# A nanobody against a Saccharibacteria DUF2268 protein

The target is a DUF2268 domain-containing protein from Candidatus Saccharibacteria. Its modelled binding site spans strands bearing aromatic side chains, neighbouring helices and the loops between them.

Target sequence: MNKVNILLTEANGNLSDKRKMIMDAVRAAEEYAFPKLKIDWDIDVLVTNRVPMIIPENGAGGYTFSADFIRINIDDNKATRNLISETLVHEFCHAARWGKNDEWGNSLFNGLIFEGLACTLEADFVKNKSEKSLFIKTVLERSDDENKKILNLIQNKLDANEYNYNEIFFNGNDELPRWSGYSLGYYLVKKYLEKTNKKIEDAFADKYAEFKIVL

The binder is a 122-residue nanobody that engages the site through its three variable loops (CDR1 to CDR3) and its framework.

Starting sequence: EVQLLESGGGEVQPGGSLRLSCAASGFTVSEYITSWYRQAPGKQREWVSTIIFDGYKKYAESVKGRFTISRDNAKNTLYLQMSSLRAEDTAVYYCAKQSFYASSPRIGVLSWGQGTLVTVKP

In silico complex, binder last:
Amino acid sequence: MNKVNILLTEANGNLSDKRKMIMDAVRAAEEYAFPKLKIDWDIDVLVTNRVPMIIPENGAGGYTFSADFIRINIDDNKATRNLISETLVHEFCHAARWGKNDEWGNSLFNGLIFEGLACTLEADFVKNKSEKSLFIKTVLERSDDENKKILNLIQNKLDANEYNYNEIFFNGNDELPRWSGYSLGYYLVKKYLEKTNKKIEDAFADKYAEFKIVL
Amino acid sequence: EVQLLESGGGEVQPGGSLRLSCAASGFTVSEYITSWYRQAPGKQREWVSTIIFDGYKKYAESVKGRFTISRDNAKNTLYLQMSSLRAEDTAVYYCAKQSFYASSPRIGVLSWGQGTLVTVKP
């Protein structure tokens, strides 16, 4: 039995022709993520084209409000079934962690791990697919040496609560490439899984302090 | 440029109530995701509540049913109404402006206030 309730913003008519594609995309992500993360509660997924918080190249973006509520924002002219699914798999990791780990610390390190875990599940979902977002391709293709350079640039800020989230995680700057926080987070989580001999389904709810062994 | 000024903290007996305020300048509160966090002595700063630009509200489990987040757009001010206060609510309370690019209210704070101390007497 599926545990995802799918909600669409339909009043403006712009999603009418895309309902089946969206429903199929959400079901594919659910079928992948729920058994892997052992999610045994219901999740509301709202899909809307009325909120502009997207990754432009994906035509989609996600926001996890809680263990049981996710919003997927789409550009209805650009989003594809596979890009919606990929985005939602990322958010299901956040929701699963929310449901199984109560830790709240707003440090840069915690942000790296939080997003790195989601990128790890997202990467696993797309590894055998021909269509991958530019976002996840960039995360996967960034070399270990590039991620070590990123780490060196920000390592004295890892315990800070105040840092420039937009530069580190999204925009980059003169020294940091775009999506540095995501690729570094992915790299750190990969190192953790290797060192502990765990798979993502065993580690996604581990405490932040446990990941510090990779530093 | 961006400023968040908390007020309303103080000492209160168990079971008491306080209302915290956060006057914002340099941005419009209703256009952002804004939150309250708290930090007890010797602990990490932890999330308490978030209100997003469309008015949707979420609460940490430990405060659900006792705390209410709200805002007054005309005053550009965020509020936290606290009731049924307990000793474990003793902390410095911070308001926070969050990034639109963060994928969850658990992460991505752009700006913090200076904090206001709430002490619930034993």

Numbering is sequential along each chain and follows no antibody scheme. Every structure and binding outcome here comes from computation rather than experiment.

## The aromatic surfaces under the variable loops

Against the starting design, Y101G in CDR3 likely loses on binding by a wide margin. The binder's Tyr101 rests against target Asn166 and Phe170. Glycine removes that ring and may also loosen the loop, and the variant cannot be placed reliably on the target.

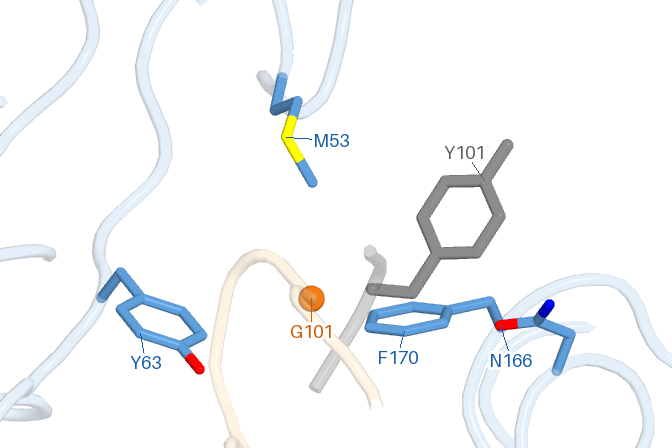
Y101G beside target Asn166 and Phe170, with the old side chain in gray, the new residue in orange and target residues in blue. The close-ups each come from a single predicted structure, whose polar contacts are dashed; the text follows the consensus of the predictions, so the two can differ.

Grafting I33F onto CDR1 is predicted to loosen the starting design's grip. The binder's Ile33 lies against target Tyr63. The phenylalanine variant has no dependable bound model, so its contacts cannot explain the loss.

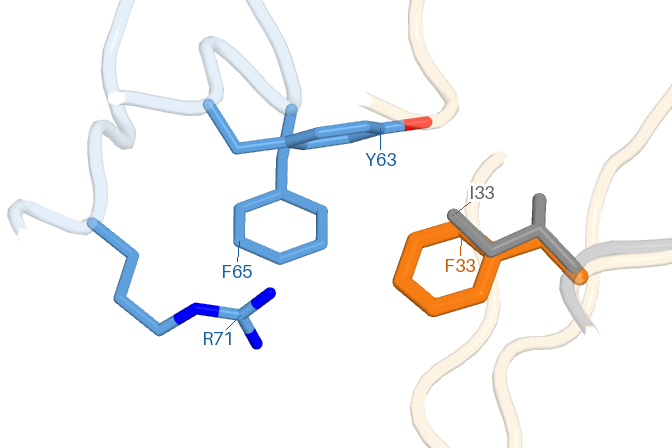
I33F laid onto the earlier pose, near target Tyr63, Phe65 and Arg71.

In the Y56F variant, modelled binding is much stronger, and the substitution is carried forward. Either ring at this CDR2 position meets target Phe65 and Phe69, a nonpolar patch that plausibly prefers one without a hydroxyl. Elsewhere, binder Gln44 gains contact with target Trp104, and binder Phe53 with target Val51.

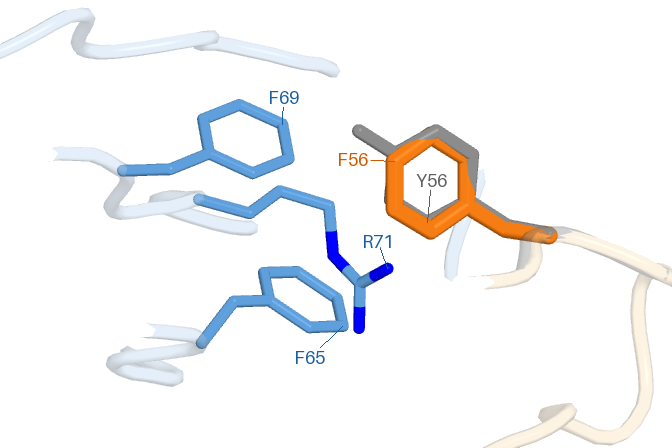
Y56F near target Phe65 and Phe69, with the old binder laid onto the new pose.

## The tryptophan patch and the strand face

Introduced into CDR3, R106M is a predicted setback for binding. Methionine keeps the arginine's packing against target Trp98, Trp104 and Phe114, but gives up its hydrogen bonds to the backbone of target Asn101 and Glu103. Binder Gln44 also loses its bond to the target's Trp104 backbone. Nonpolar contact alone seems an incomplete replacement, and the arginine stays.

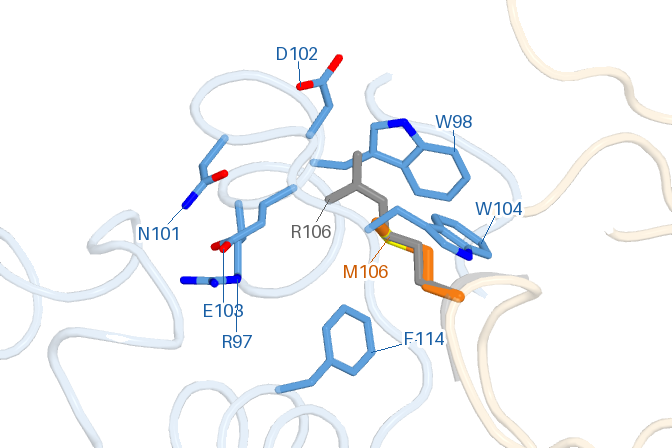
R106M among target Trp98, Asn101, Glu103, Trp104 and Phe114.

Swapped together into the best design so far, T50D and L110R severely impair predicted binding. In CDR2, Thr50 only grazes target Tyr63, while Leu110 in CDR3 leans on target Tyr165. Placing charges beside these rings may be costly, but no trustworthy complex emerges, and neither substitution can be blamed alone.

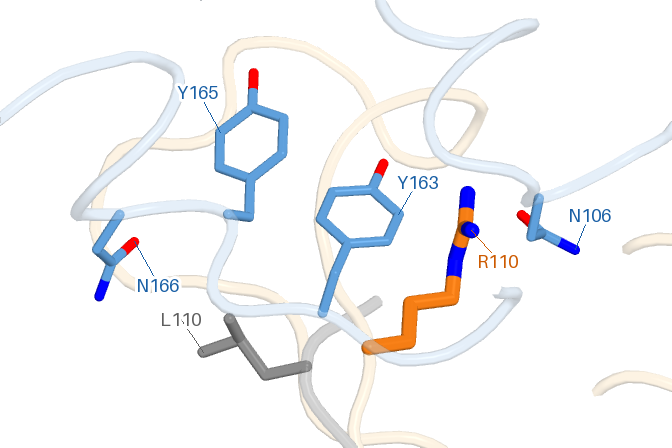
L110R laid onto the earlier pose, near target Tyr163, Tyr165 and Asn166.

Against the best design so far, I52Y in CDR2 likely loses heavily. The isoleucine just brushes target Arg71, whereas tyrosine presses on target Phe65 and hydrogen-bonds to its backbone. Despite further gains at binder Gly108 and Trp112, binder Ile33 parts from target Met53 and binder Gln44 from target Trp104. The larger side chain may win its local contacts by shifting the rest of the nanobody.

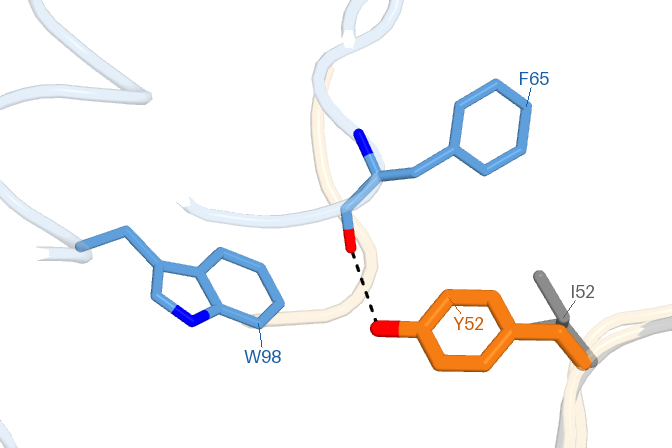
I52Y near target Phe65 and Trp98, with the old binder laid onto the new pose.

Grafting I33Y onto the same design weakens its computed hold. The tyrosine keeps contact with target Tyr63 and adds a hydrogen bond to target Arg71, but loses target Met53. In the framework, Tyr37 moves from target Trp104 to Asn106, and Gln44 lets go of that same tryptophan. These losses may outweigh the new bond in this setting.

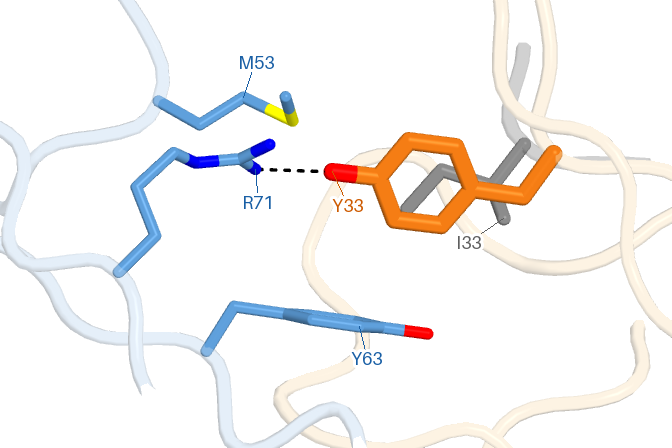
I33Y beside target Met53, Tyr63 and Arg71.

## CDR3 and the surface around target Tyr165

In the A102I variant, predicted binding is far weaker than in the best design so far. Binder Ala102 lightly touches target Met53, Tyr63 and Tyr165, and with isoleucine no reliable pose is found. Light contact need not mean spare room: a branched side chain may crowd the loop.

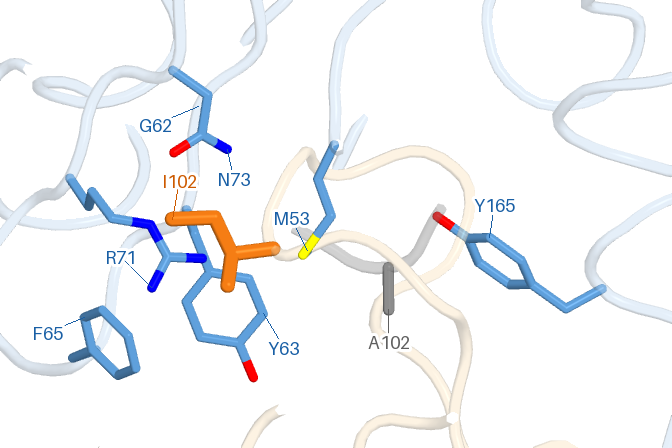
A102I laid onto the earlier pose, near target Met53, Tyr63 and Tyr165.

Introduced as a pair, S99R and S111P are a major computed setback. Binder Ser99 sits against target Tyr165 and hydrogen-bonds to Asn166 beside it, while binder Ser111 skims target Glu162. Arginine could be too long, or proline could distort the backbone. The step does not separate these effects, and the variant's placement is uncertain.

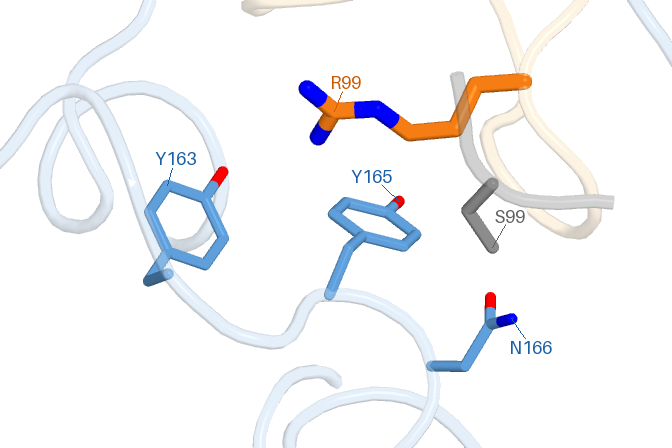
S99R beside target Tyr163, Tyr165 and Asn166.

Swapped in together, Y101V and S104Q sharply reduce expected binding and leave no credible bound model. Valine removes the ring that meets target Asn166 and Phe170. Glutamine replaces a serine that hydrogen-bonds to the target's Thr64 backbone and touches its Phe114. The loss echoes Y101G, though either substitution could be responsible.

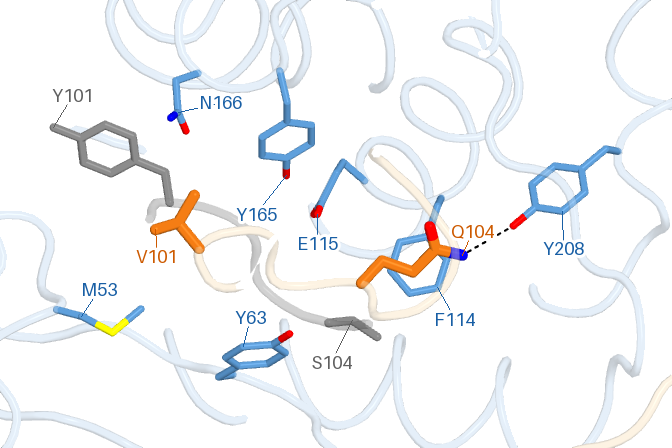
Y101V and S104Q near target Tyr63, Phe114, Tyr165 and Asn166.

Against the best design so far, G108A likely loses by a large margin. Binder Gly108 makes only glancing contact with target Tyr163 and Tyr165, and the variant has no secure pose. The contacts say little here, but the loop may need a backbone shape that favors glycine.

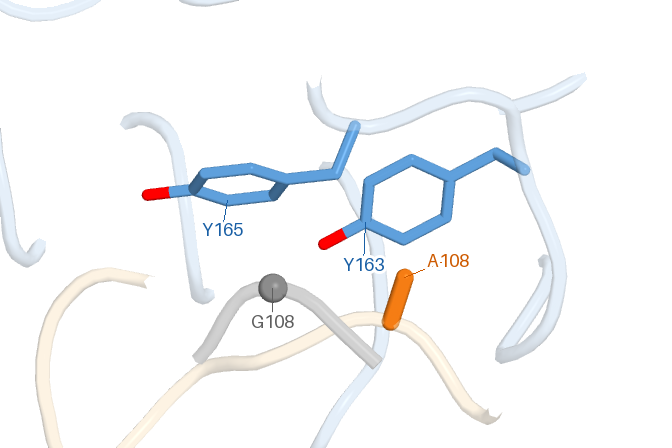
G108A beside target Tyr163 and Tyr165.

Grafting on A102L and S103G greatly loosens the predicted grip, again without a reliable complex. Binder Ser103 pairs backbone to backbone with target Thr64 and hydrogen-bonds to target His94 and Glu115. Glycine removes its hydroxyl, while leucine adds bulk where isoleucine fares poorly. Either may matter, and Y56F remains the only substitution retained.

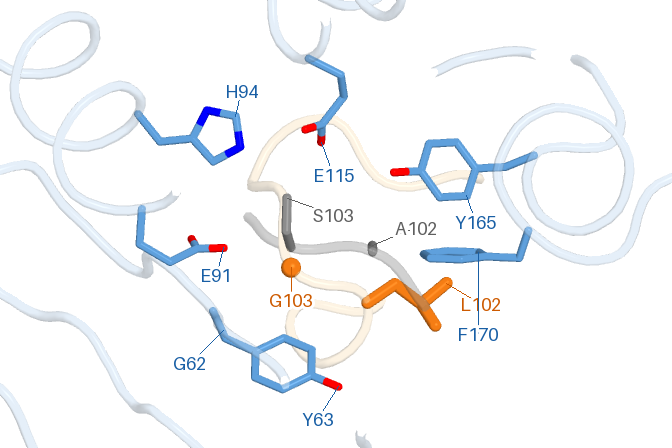
A102L and S103G near target Tyr63, His94, Glu115 and Tyr165.

## CDR2 over target Phe65 and Phe69

In the K58V variant, computed binding is stronger, and valine is kept. The lysine lies across target Phe65 and Phe69, whereas valine reaches only Phe65, and binder Trp112 gains contact with target Glu162. A compact, uncharged side chain probably suits this aromatic surface better, even though it covers less of it.

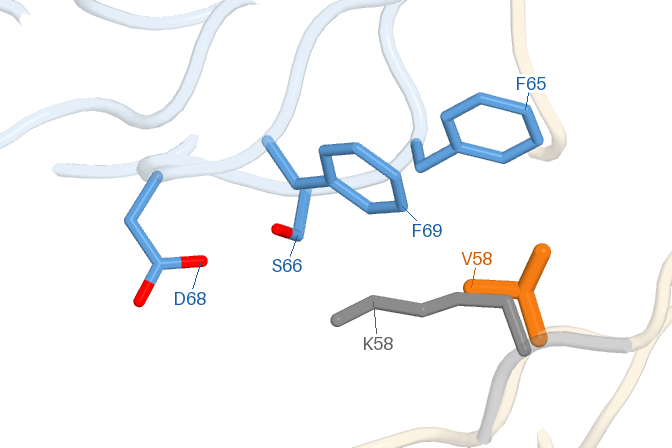
K58V beside target Phe65 and Phe69.

Introduced into that design, I52S is a predicted improvement and is also kept. The isoleucine here touches target Tyr63 and Phe65, and serine retains only Phe65. Binder Gln44 trades its bond to the target's Trp104 backbone for one to target Asn110, while binder Phe53 and Trp112 give up some contact. Read alongside I52Y, the step suggests that less bulk here lets the nanobody settle better.

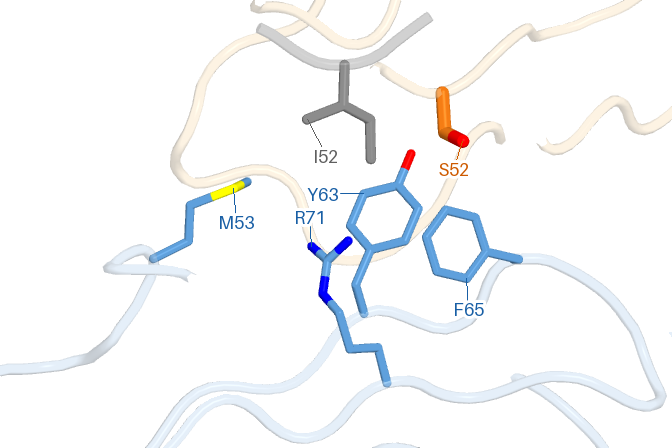
I52S beside target Tyr63, Phe65 and Arg71.

Swapped into the best design so far, F56W hardly alters predicted binding, so phenylalanine stays. Tryptophan keeps target Phe69 but leaves target Phe65. Its broader ring may make up the difference.

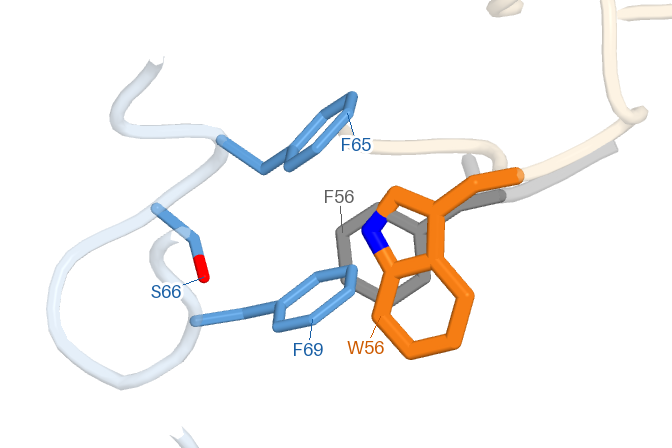
F56W beside target Phe65, Ser66 and Phe69.

## Polar groups beside the aromatic patches

Against the best design so far, I33Y with L110D likely wins on binding, and both are carried forward. Where binder Ile33 meets only target Tyr63, tyrosine also reaches target Met53 and Phe65 and hydrogen-bonds to target Arg71. Binder Asp110 turns leucine's faint contact with target Asn166 into a hydrogen bond, although binder Tyr101 leaves that asparagine and binder Arg45 loses its bond to target Asn161.

I33Y alone loses in the earlier background. The difference could come from Asp110 or from the intervening substitutions, with the smaller Ser52 perhaps making room for the ring. No variant isolates the cause.

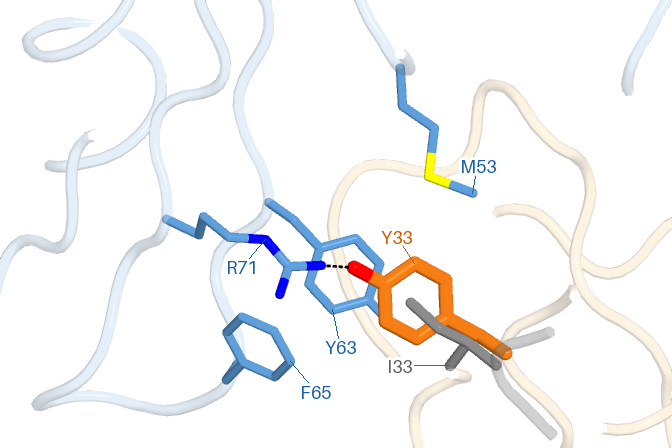
I33Y among target Met53, Tyr63, Phe65 and Arg71.

Grafting R106H onto this design leaves its modelled grip about the same, and arginine is retained. Histidine keeps target Trp104 and Phe114, loses target Trp98, and hydrogen-bonds to target Tyr208 instead of the Glu103 backbone. It also relieves a close approach of like charges with target Arg97. Unlike methionine, it still offers a hydrogen bond, which may explain the even trade.

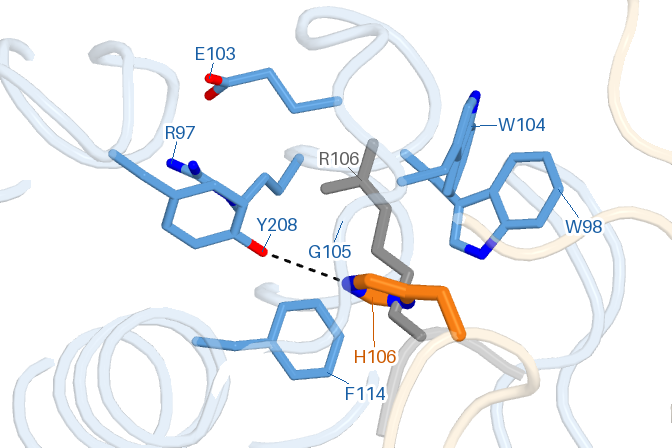
R106H among target Arg97, Trp98, Trp104, Phe114 and Tyr208.

## The interface as a whole

The best design overall carries I33Y, I52S, Y56F, K58V and L110D. It is predicted to bind far better than the start, and its interface is modelled with confidence.

Final sequence: EVQLLESGGGEVQPGGSLRLSCAASGFTVSEYYTSWYRQAPGKQREWVSTISFDGFKVYAESVKGRFTISRDNAKNTLYLQMSSLRAEDTAVYYCAKQSFYASSPRIGVDSWGQGTLVTVKP

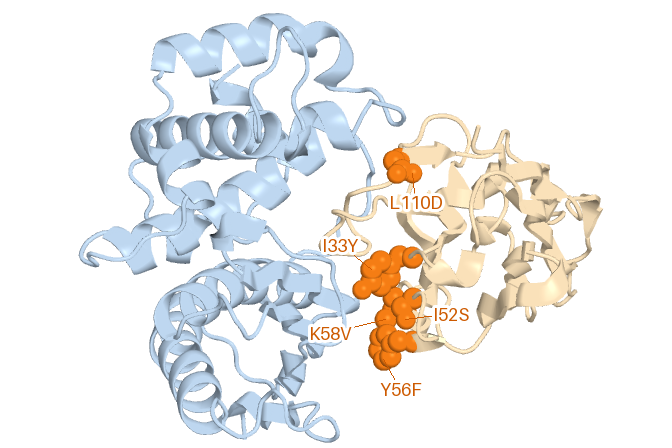
The final complex, with the target pale blue, the binder pale orange and the side chains that differ from the start as orange spheres.

The predictions favor a CDR3 that keeps its shape. Binder Ser103 and Ser104 hydrogen-bond to the target's Thr64 backbone, Pro105 and Ile107 nestle against target aromatics, and Tyr101 covers target Phe170. Removing that tyrosine or enlarging binder Ala102 or Gly108 is strongly disfavored. Binder position 106 appears to want both packing and hydrogen bonding, as arginine and histidine provide.

Over target Phe65 and Phe69, the models favor phenylalanine or tryptophan at binder position 56, a compact nonpolar valine at 58 and a small serine at 52, where a bulky ring is best avoided. Tyrosine at 33 is favored only in the design that also has this CDR2 and Asp110. The pairs T50D with L110R and S99R with S111P are strongly disfavored. Framework contact around target Trp104 and Asn106, made by binder Tyr37 and residues 44 to 47, completes the predicted interface and is worth checking whenever a loop changes.